Student: Which surface does the nanobody cover on this AraC-like DNA-binding protein from Alcaligenaceae?

The target is: MLGQPHNYREALLHNAPTPQPAYITRAQDYIAEHCGQPITINDIAAHAAISVRSLHAGFQHYHGTTPMAYLKLVRLQRVREELLRARASNTQTSVTQVALDWGFSHFGHFSNAYRRQFNELPSQTLRG

The starting nanobody is: EVQLVESGGGLVQPGGSLRLSCAASGRTSSLGATGWFRQAPGQEREFVALIIFDDDSTDYSDSAKGRFTISRDNAKNTVYLQMNSLKPEDTGVYFCAARTKKSLKLGYWGQGTQVTVSS

Computed backbone of the complex, before any changes:
Amino acid sequence: MLGQPHNYREALLHNAPTPQPAYITRAQDYIAEHCGQPITINDIAAHAAISVRSLHAGFQHYHGTTPMAYLKLVRLQRVREELLRARASNTQTSVTQVALDWGFSHFGHFSNAYRRQFNELPSQTLRG
Amino acid sequence: EVQLVESGGGLVQPGGSLRLSCAASGRTSSLGATGWFRQAPGQEREFVALIIFDDDSTDYSDSAKGRFTISRDNAKNTVYLQMNSLKPEDTGVYFCAARTKKSLKLGYWGQGTQVTVSS
């Protein structure tokens, strides 16, 4: 019992997901599954079986963000994954086309958001 | 499936205007948006304009904003790009592309129409 460092080490490792209400999990799952589609805040709220207002309050409370900002982050991650796959397979592609395929029509805004999220430019991800 | 055919390209002097048309045929009721793209030789294809059919909202590249207008005629299944104040750097092949209501990806592409702006 005395000197059981595993209890303190387990608290520091935090491998388990942070608990959250089921409607937040349903919203996140819906976003992950449908981020390639032109989904709206109303679509997300309907799937989570909650009002738009409550969904916003929940995302702010548990994650400090909004549902649509979370969707944008997921889409940025999917752009990055596609660029990494293209680099690994030596597939010809363009950053502009990949960004557009994930709903980023304003390239300057996309590039800035991407750099803030991943600390590199999308072109650097594609080329190495 | 959907087919897209561009028309309206040609040779025009700087400062001139052209209107491009993108005629859609086939399962056009499945379409949710149409955009215009252009490509000059040796360059990547670049975004020009997009119209979303749900609410007719539009988006433009910085180079197109203020000079180009995207619009549609739902009865004719046709999307237009009105290009005013044309410059030599607008020269290239212009493509229209469309997506269904269920996807962000522009899965349907036309063959392109040449626009040349030269004195």
């Amino acid at each position: 019992m005395l000197g059981q460092p595993h209890n303190y080490r387990e608290a520091l490792l935090h491998n388990a997901p942070t608990p959250q209400p089921a409607y937040i999990t349903r919203a996140q799952d819906y976003i992950a599954e449908h981020c390639g589609q032109p989904i709206t805040i109303n679509d997300i709220a309907a799937h989570a079986a909650i009002s738009v207002r409550s969904l916003h309050a929940g995302f702010q409370h548990y994650h400090g963000t909004t549902p649509m900002a979370y969707l944008k982050l997921v889409r940025l991650q999917r752009v990055r994954e596609e660029l990494l796959r293209a680099r690994a397979s030596n597939t010809q592609t363009s950053v502009t086309q990949v960004a557009l395929d994930w709903g980023f029509s304003h390239f300057g805004h996309f590039s800035n958001a991407y750099r803030r999220q991943f600390n590199e430019l999308p072109s650097q991800t594609l080329r190495g | 499936e959907v087919q897209l055919v561009e028309s309206g390209g040609g040779l025009v002097q700087p400062g001139g205007s052209l209107r491009l048309s993108c005629a859609a045929s086939g399962r056009t009721s499945s379409l949710g948006a149409t955009g215009w793209f252009r490509q000059a030789p040796g360059q990547e294809r670049e975004f020009v304009a997009l119209i979303i059919f749900d609410d007719d909202s539009t988006d433009y590249s910085d180079s197109a904003k203020g000079r180009f207008t995207i619009s549609r005629d739902n009865a004719k299944n046709t999307v237009y790009l009105q290009m005013n104040s044309l410059k030599p750097e607008d020269t290239g092949v212009y493509f229209c592309a469309a997506r269904t209501k269920k996807s962000l990806k522009l899965g349907y592409w036309g063959q392109g129409t040449q626009v040349t702006v030269s004195s």

Tutor: It covers the target's G36–P38 loop, helical R75, and a helix and loop spanning L100–S105. Numbering runs sequentially along each chain, without an antibody scheme. Every structure and outcome here is computed, not measured.

Student: The first trial is L104N. This CDR3 leucine hydrogen-bonds backbone to backbone with target G36 and packs against G36, Q37, P38, R75, W102 and G103.

Tutor: It scores far below the starting design, with no reliable pose. A short polar amide probably cannot replace leucine's greasy surface there.

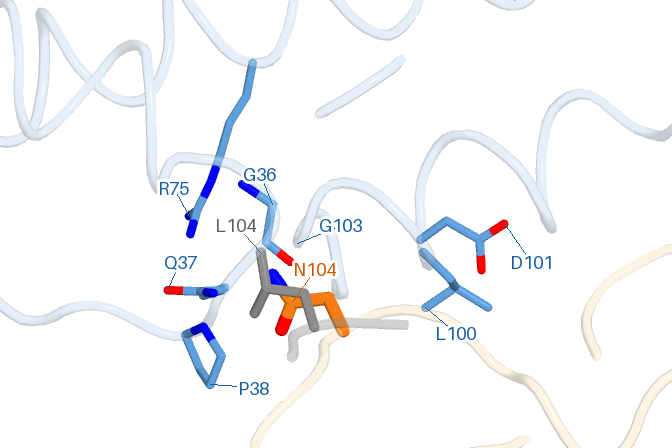
L104N near target G36, P38 and R75, with the old side chain gray, the new one orange and target residues blue. Throughout, dashed lines are the polar contacts of just the one model drawn; the text counts only contacts that most of the models share.

Student: What about D59L, in CDR2? The aspartate hydrogen-bonds to target S105.

Tutor: Computed binding goes up, making this the incumbent. Leucine rests against target S105 and F107, whose ring plausibly prefers a nonpolar neighbor. Contacts shift elsewhere too: binder F47 moves from target S105 to L100, F37 reaches target Q97, R45 gains a backbone hydrogen bond to target S94, and L104 leaves target R75.

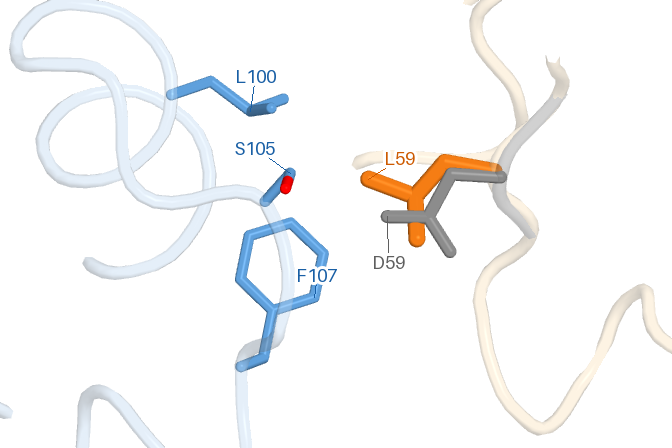
D59L near target L100, S105 and F107, with the old binder laid onto the new pose.

Student: Next is L59G+K105E. Besides that leucine, it replaces a CDR3 lysine forming salt bridges with target E82 and D101.

Tutor: The pair is predicted to weaken binding greatly, and no dependable pose emerges. Glycine removes packing while glutamate would face two acids; either could be responsible.

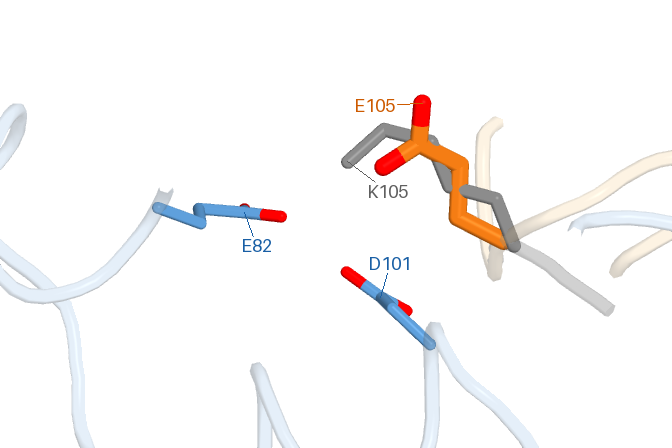
K105E near target E82 and D101, laid onto the earlier pose.

Student: And S103V+K105Y? The CDR3 serine grazes target G36 and P38, and the lysine has those salt bridges.

Tutor: This falls far below the incumbent, without a trustworthy pose. Tyrosine cannot supply the positive charge, though valine may also disturb the loop.

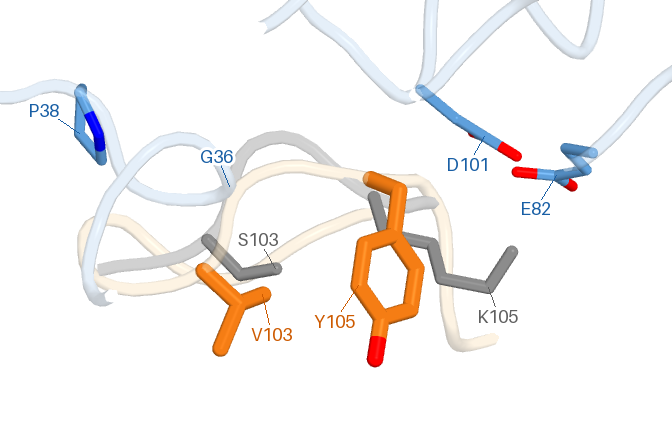
S103V+K105Y near target G36, P38, E82 and D101, laid onto the earlier pose.

Student: In L50D+K101E, the CDR2 leucine brushes target L100 and the CDR3 lysine brushes target P38.

Tutor: Computed binding drops sharply, and the placement is uncertain. Such light contacts explain little, but both changes add negative charge, perhaps unwelcome near the target's acids.

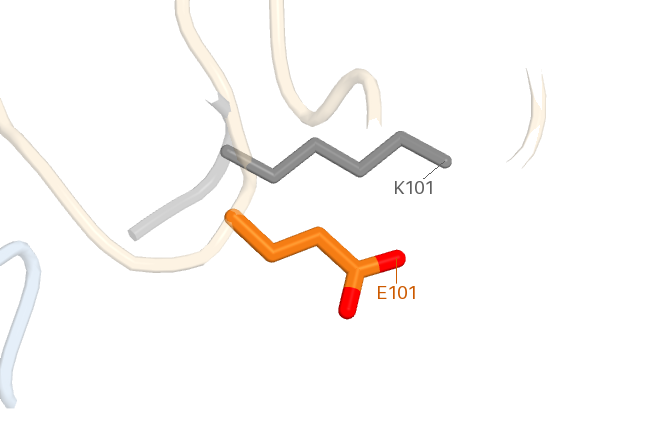
K101E, with no target residue close enough to draw.

Student: How does K102S+G107D fare? In CDR3, the lysine skims target Q37 and P38, while the glycine has no consistent contact.

Tutor: It scores far below the incumbent, with no convincing pose. Aspartate might restrict a backbone that needs glycine's freedom, but the pair leaves the cause open.

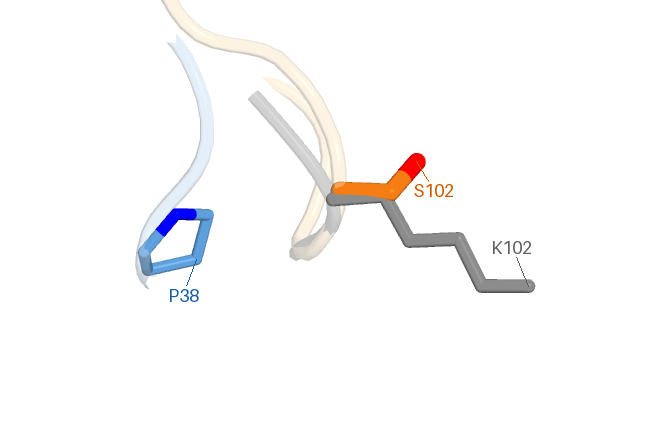
K102S near target P38, laid onto the earlier pose.

Student: What does K105N do alone to the lysine bridging target E82 and D101?

Tutor: It is predicted to weaken binding severely and leaves no reliable pose. Asparagine is shorter and neutral. All three replacements here remove the positive charge, and this isolated one suggests that lysine's charge and reach matter.

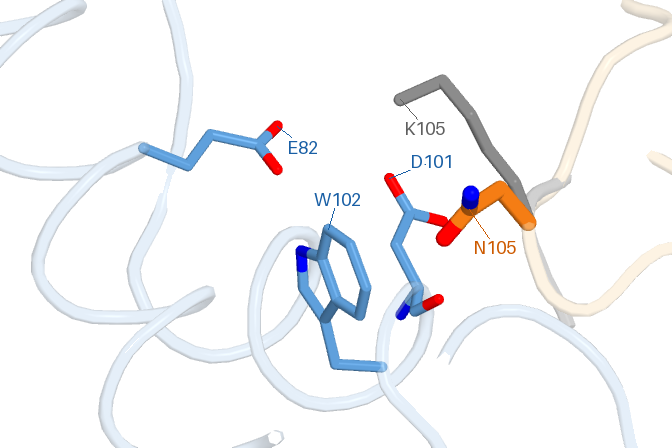
K105N near target E82, D101 and W102, laid onto the earlier pose.

Student: Then R99K+L104Y? The CDR3 arginine just meets target L100, and the leucine lies against target G36–P38, W102 and G103.

Tutor: This scores above the incumbent and replaces it. Tyrosine keeps leucine's contacts, including the backbone bond, and adds target R75 and D101. Binder K99 has no consistent contact, and K105 loses its bridge to target E82. The ring's broader packing is the likely benefit, though it isn't isolated.

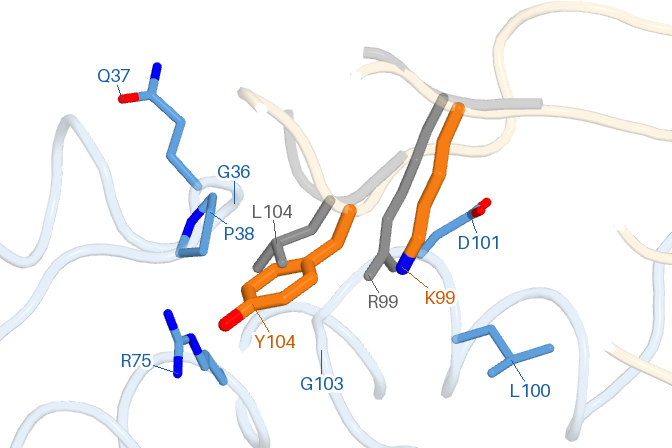
R99K+L104Y near target G36, P38, R75, L100 and D101.

Student: Consider K102S+S103R. Both old residues lightly touch target Q37 and P38, and the serine also G36.

Tutor: Computed binding rises, so both changes carry forward. The contacts remain just as light and don't explain the gain. Since K102S is tolerated here, G107D becomes the likelier culprit earlier, although the background differs.

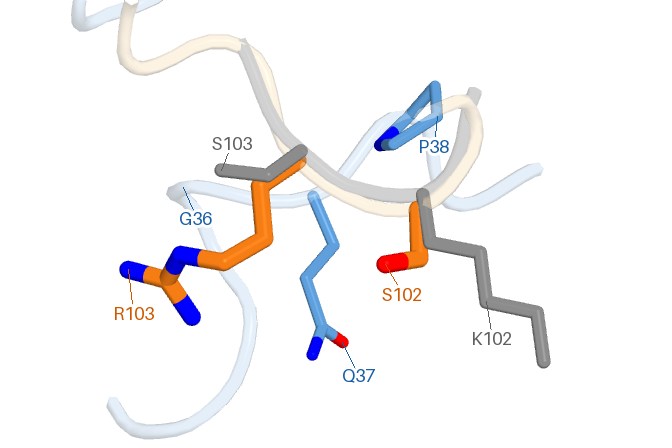
K102S+S103R near target G36, Q37 and P38.

Student: What about L50V+Y104W? The leucine grazes target L100; the tyrosine sits between the target's G36–P38 loop, R75 and D101–G103.

Tutor: It lands far below the incumbent, lacking a dependable pose. Tryptophan may be too bulky, or valine may poorly replace leucine.

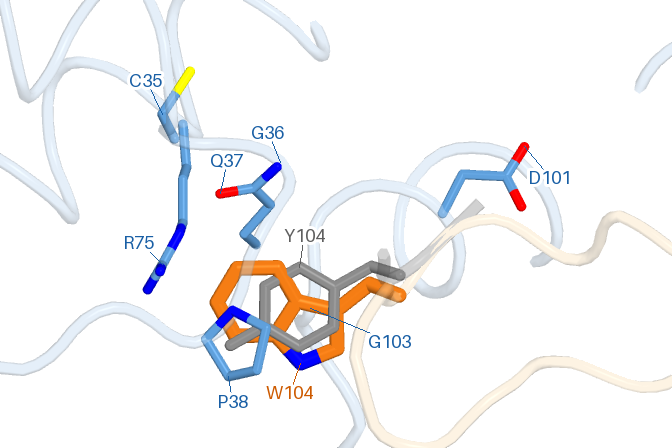
Y104W near target G36, P38, R75 and D101.

Student: Next, R103D+L106K, both in CDR3. The arginine skims target G36–P38, and the leucine has a backbone hydrogen bond to target D101.

Tutor: Computed binding goes down steeply, with no credible pose. Lysine could in principle keep a backbone bond, so reversed charge at 103 or lost hydrophobic bulk at 106 seems a likelier cause.

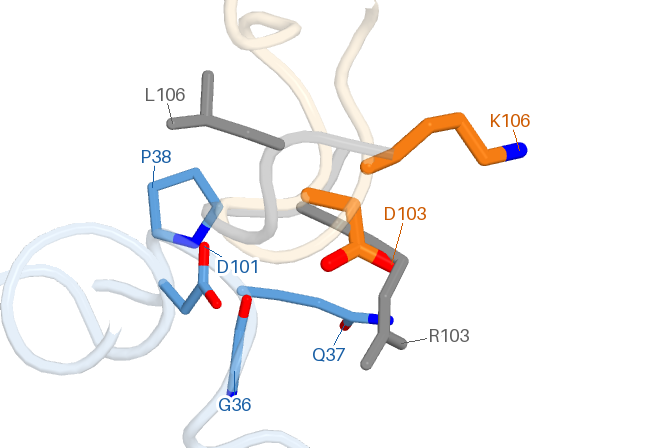
R103D+L106K near target G36, Q37, P38 and D101.

Student: And L50G alone, where leucine only brushes target L100?

Tutor: It scores far below the incumbent. Glycine makes no consistent contact, although binder F37 now reaches target L100. Aspartate and valine here also came with large losses, so leucine may support the nanobody's own binding face.

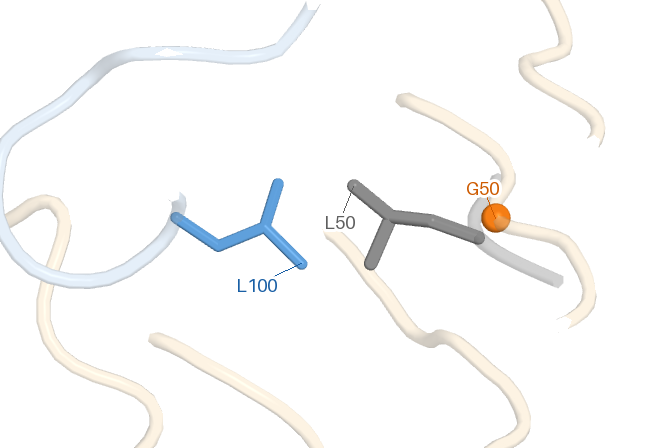
L50G near target L100.

Student: S102N+Y104F changes the serine grazing target Q37 and P38, and the tyrosine packed between target P38, R75 and their neighbors.

Tutor: Computed binding is about level, so the incumbent stays. Both new residues keep the old contacts, suggesting that the ring matters more than its hydroxyl.

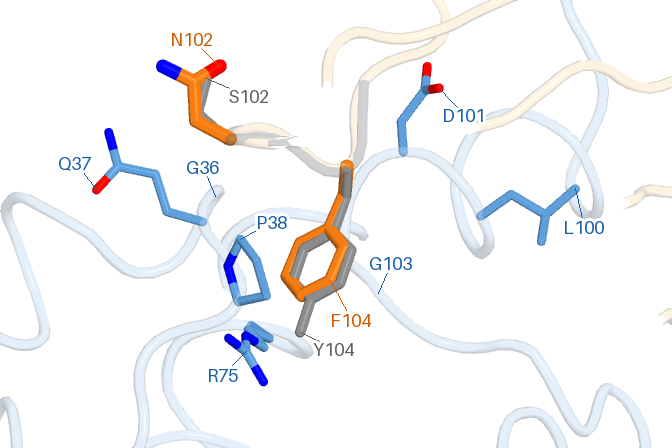
S102N+Y104F near target G36, Q37, P38, R75 and D101.

Student: What about A33G+K99R? Neither the CDR1 alanine nor the lysine touches the target consistently.

Tutor: The pair is predicted to strengthen binding and becomes the incumbent, restoring the original arginine. Neither new residue makes steady contact, so the interface offers no explanation; loop shape may be involved.

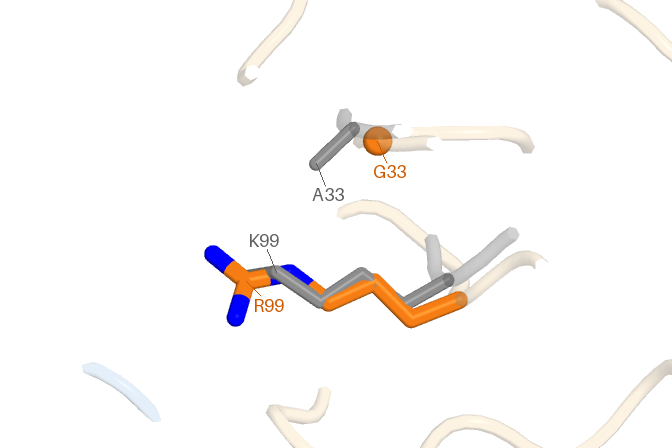
A33G+K99R, with no target residue close enough to draw.

Student: And Y104L+L106Y? The tyrosine has its broad packing, including target R75 and D101, and the leucine its backbone bond to target D101.

Tutor: It scores below the incumbent. Leucine at 104 loses R75 and D101, while Y106 keeps the backbone bond. Binder L50 gains packing against target L100, and K105 a backbone bond with target D101. Losing the ring at 104 plausibly outweighs these, though Y106 may share the blame.

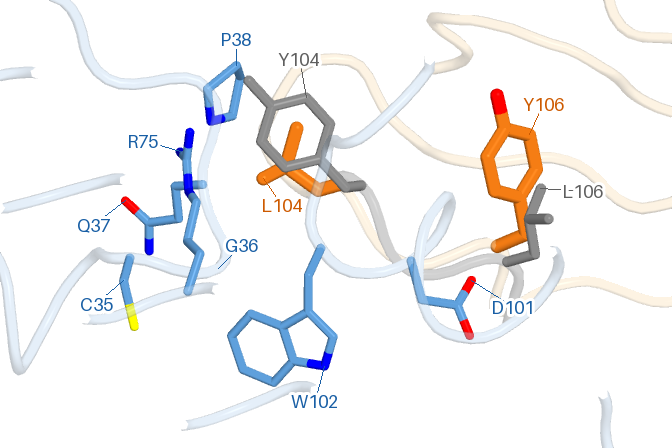
Y104L+L106Y near target G36, P38, R75, D101 and W102.

Student: Which design is best overall?

Tutor: The one carrying A33G+D59L+K102S+S103R+L104Y, which scores far above the start and has a confidently predicted interface: EVQLVESGGGLVQPGGSLRLSCAASGRTSSLGGTGWFRQAPGQEREFVALIIFDDDSTLYSDSAKGRFTISRDNAKNTVYLQMNSLKPEDTGVYFCAARTKSRYKLGYWGQGTQVTVSS

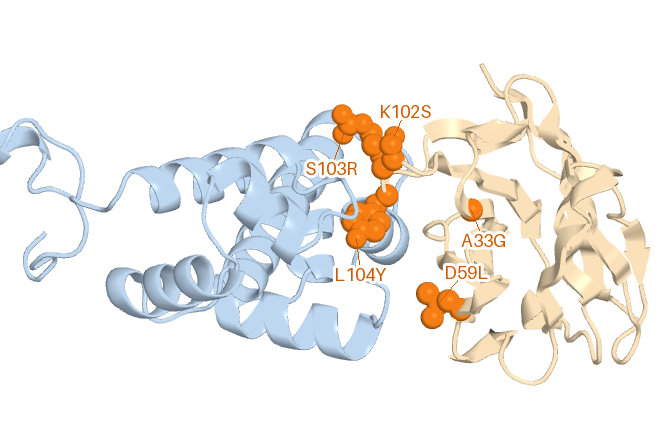
The final complex, with the target pale blue, the binder pale orange and side chains differing from the start as orange spheres.

Student: So what does this target want from a binder?

Tutor: The predictions favor a CDR3 anchor: tyrosine or phenylalanine at 104, packed among target G36–P38, R75 and D101–G103; lysine at 105, bridging target E82 and D101 in the final model; and backbone bonds from 104 to target G36 and from 106 to target D101.

They also favor leucine at 59 beside target S105, and keeping binder L50. The framework completes the modelled interface: F47 packs against target L100 and F107, F37 and W109 against target Q97, while Q39 and R45 hydrogen-bond to target Q92 and S94 respectively.

Avoid a small polar residue at 104, removing the charge at 105, or shrinking 50. Tryptophan at 104 and added acids in CDR2 or CDR3 also look unfavorable, though they appear only in paired changes.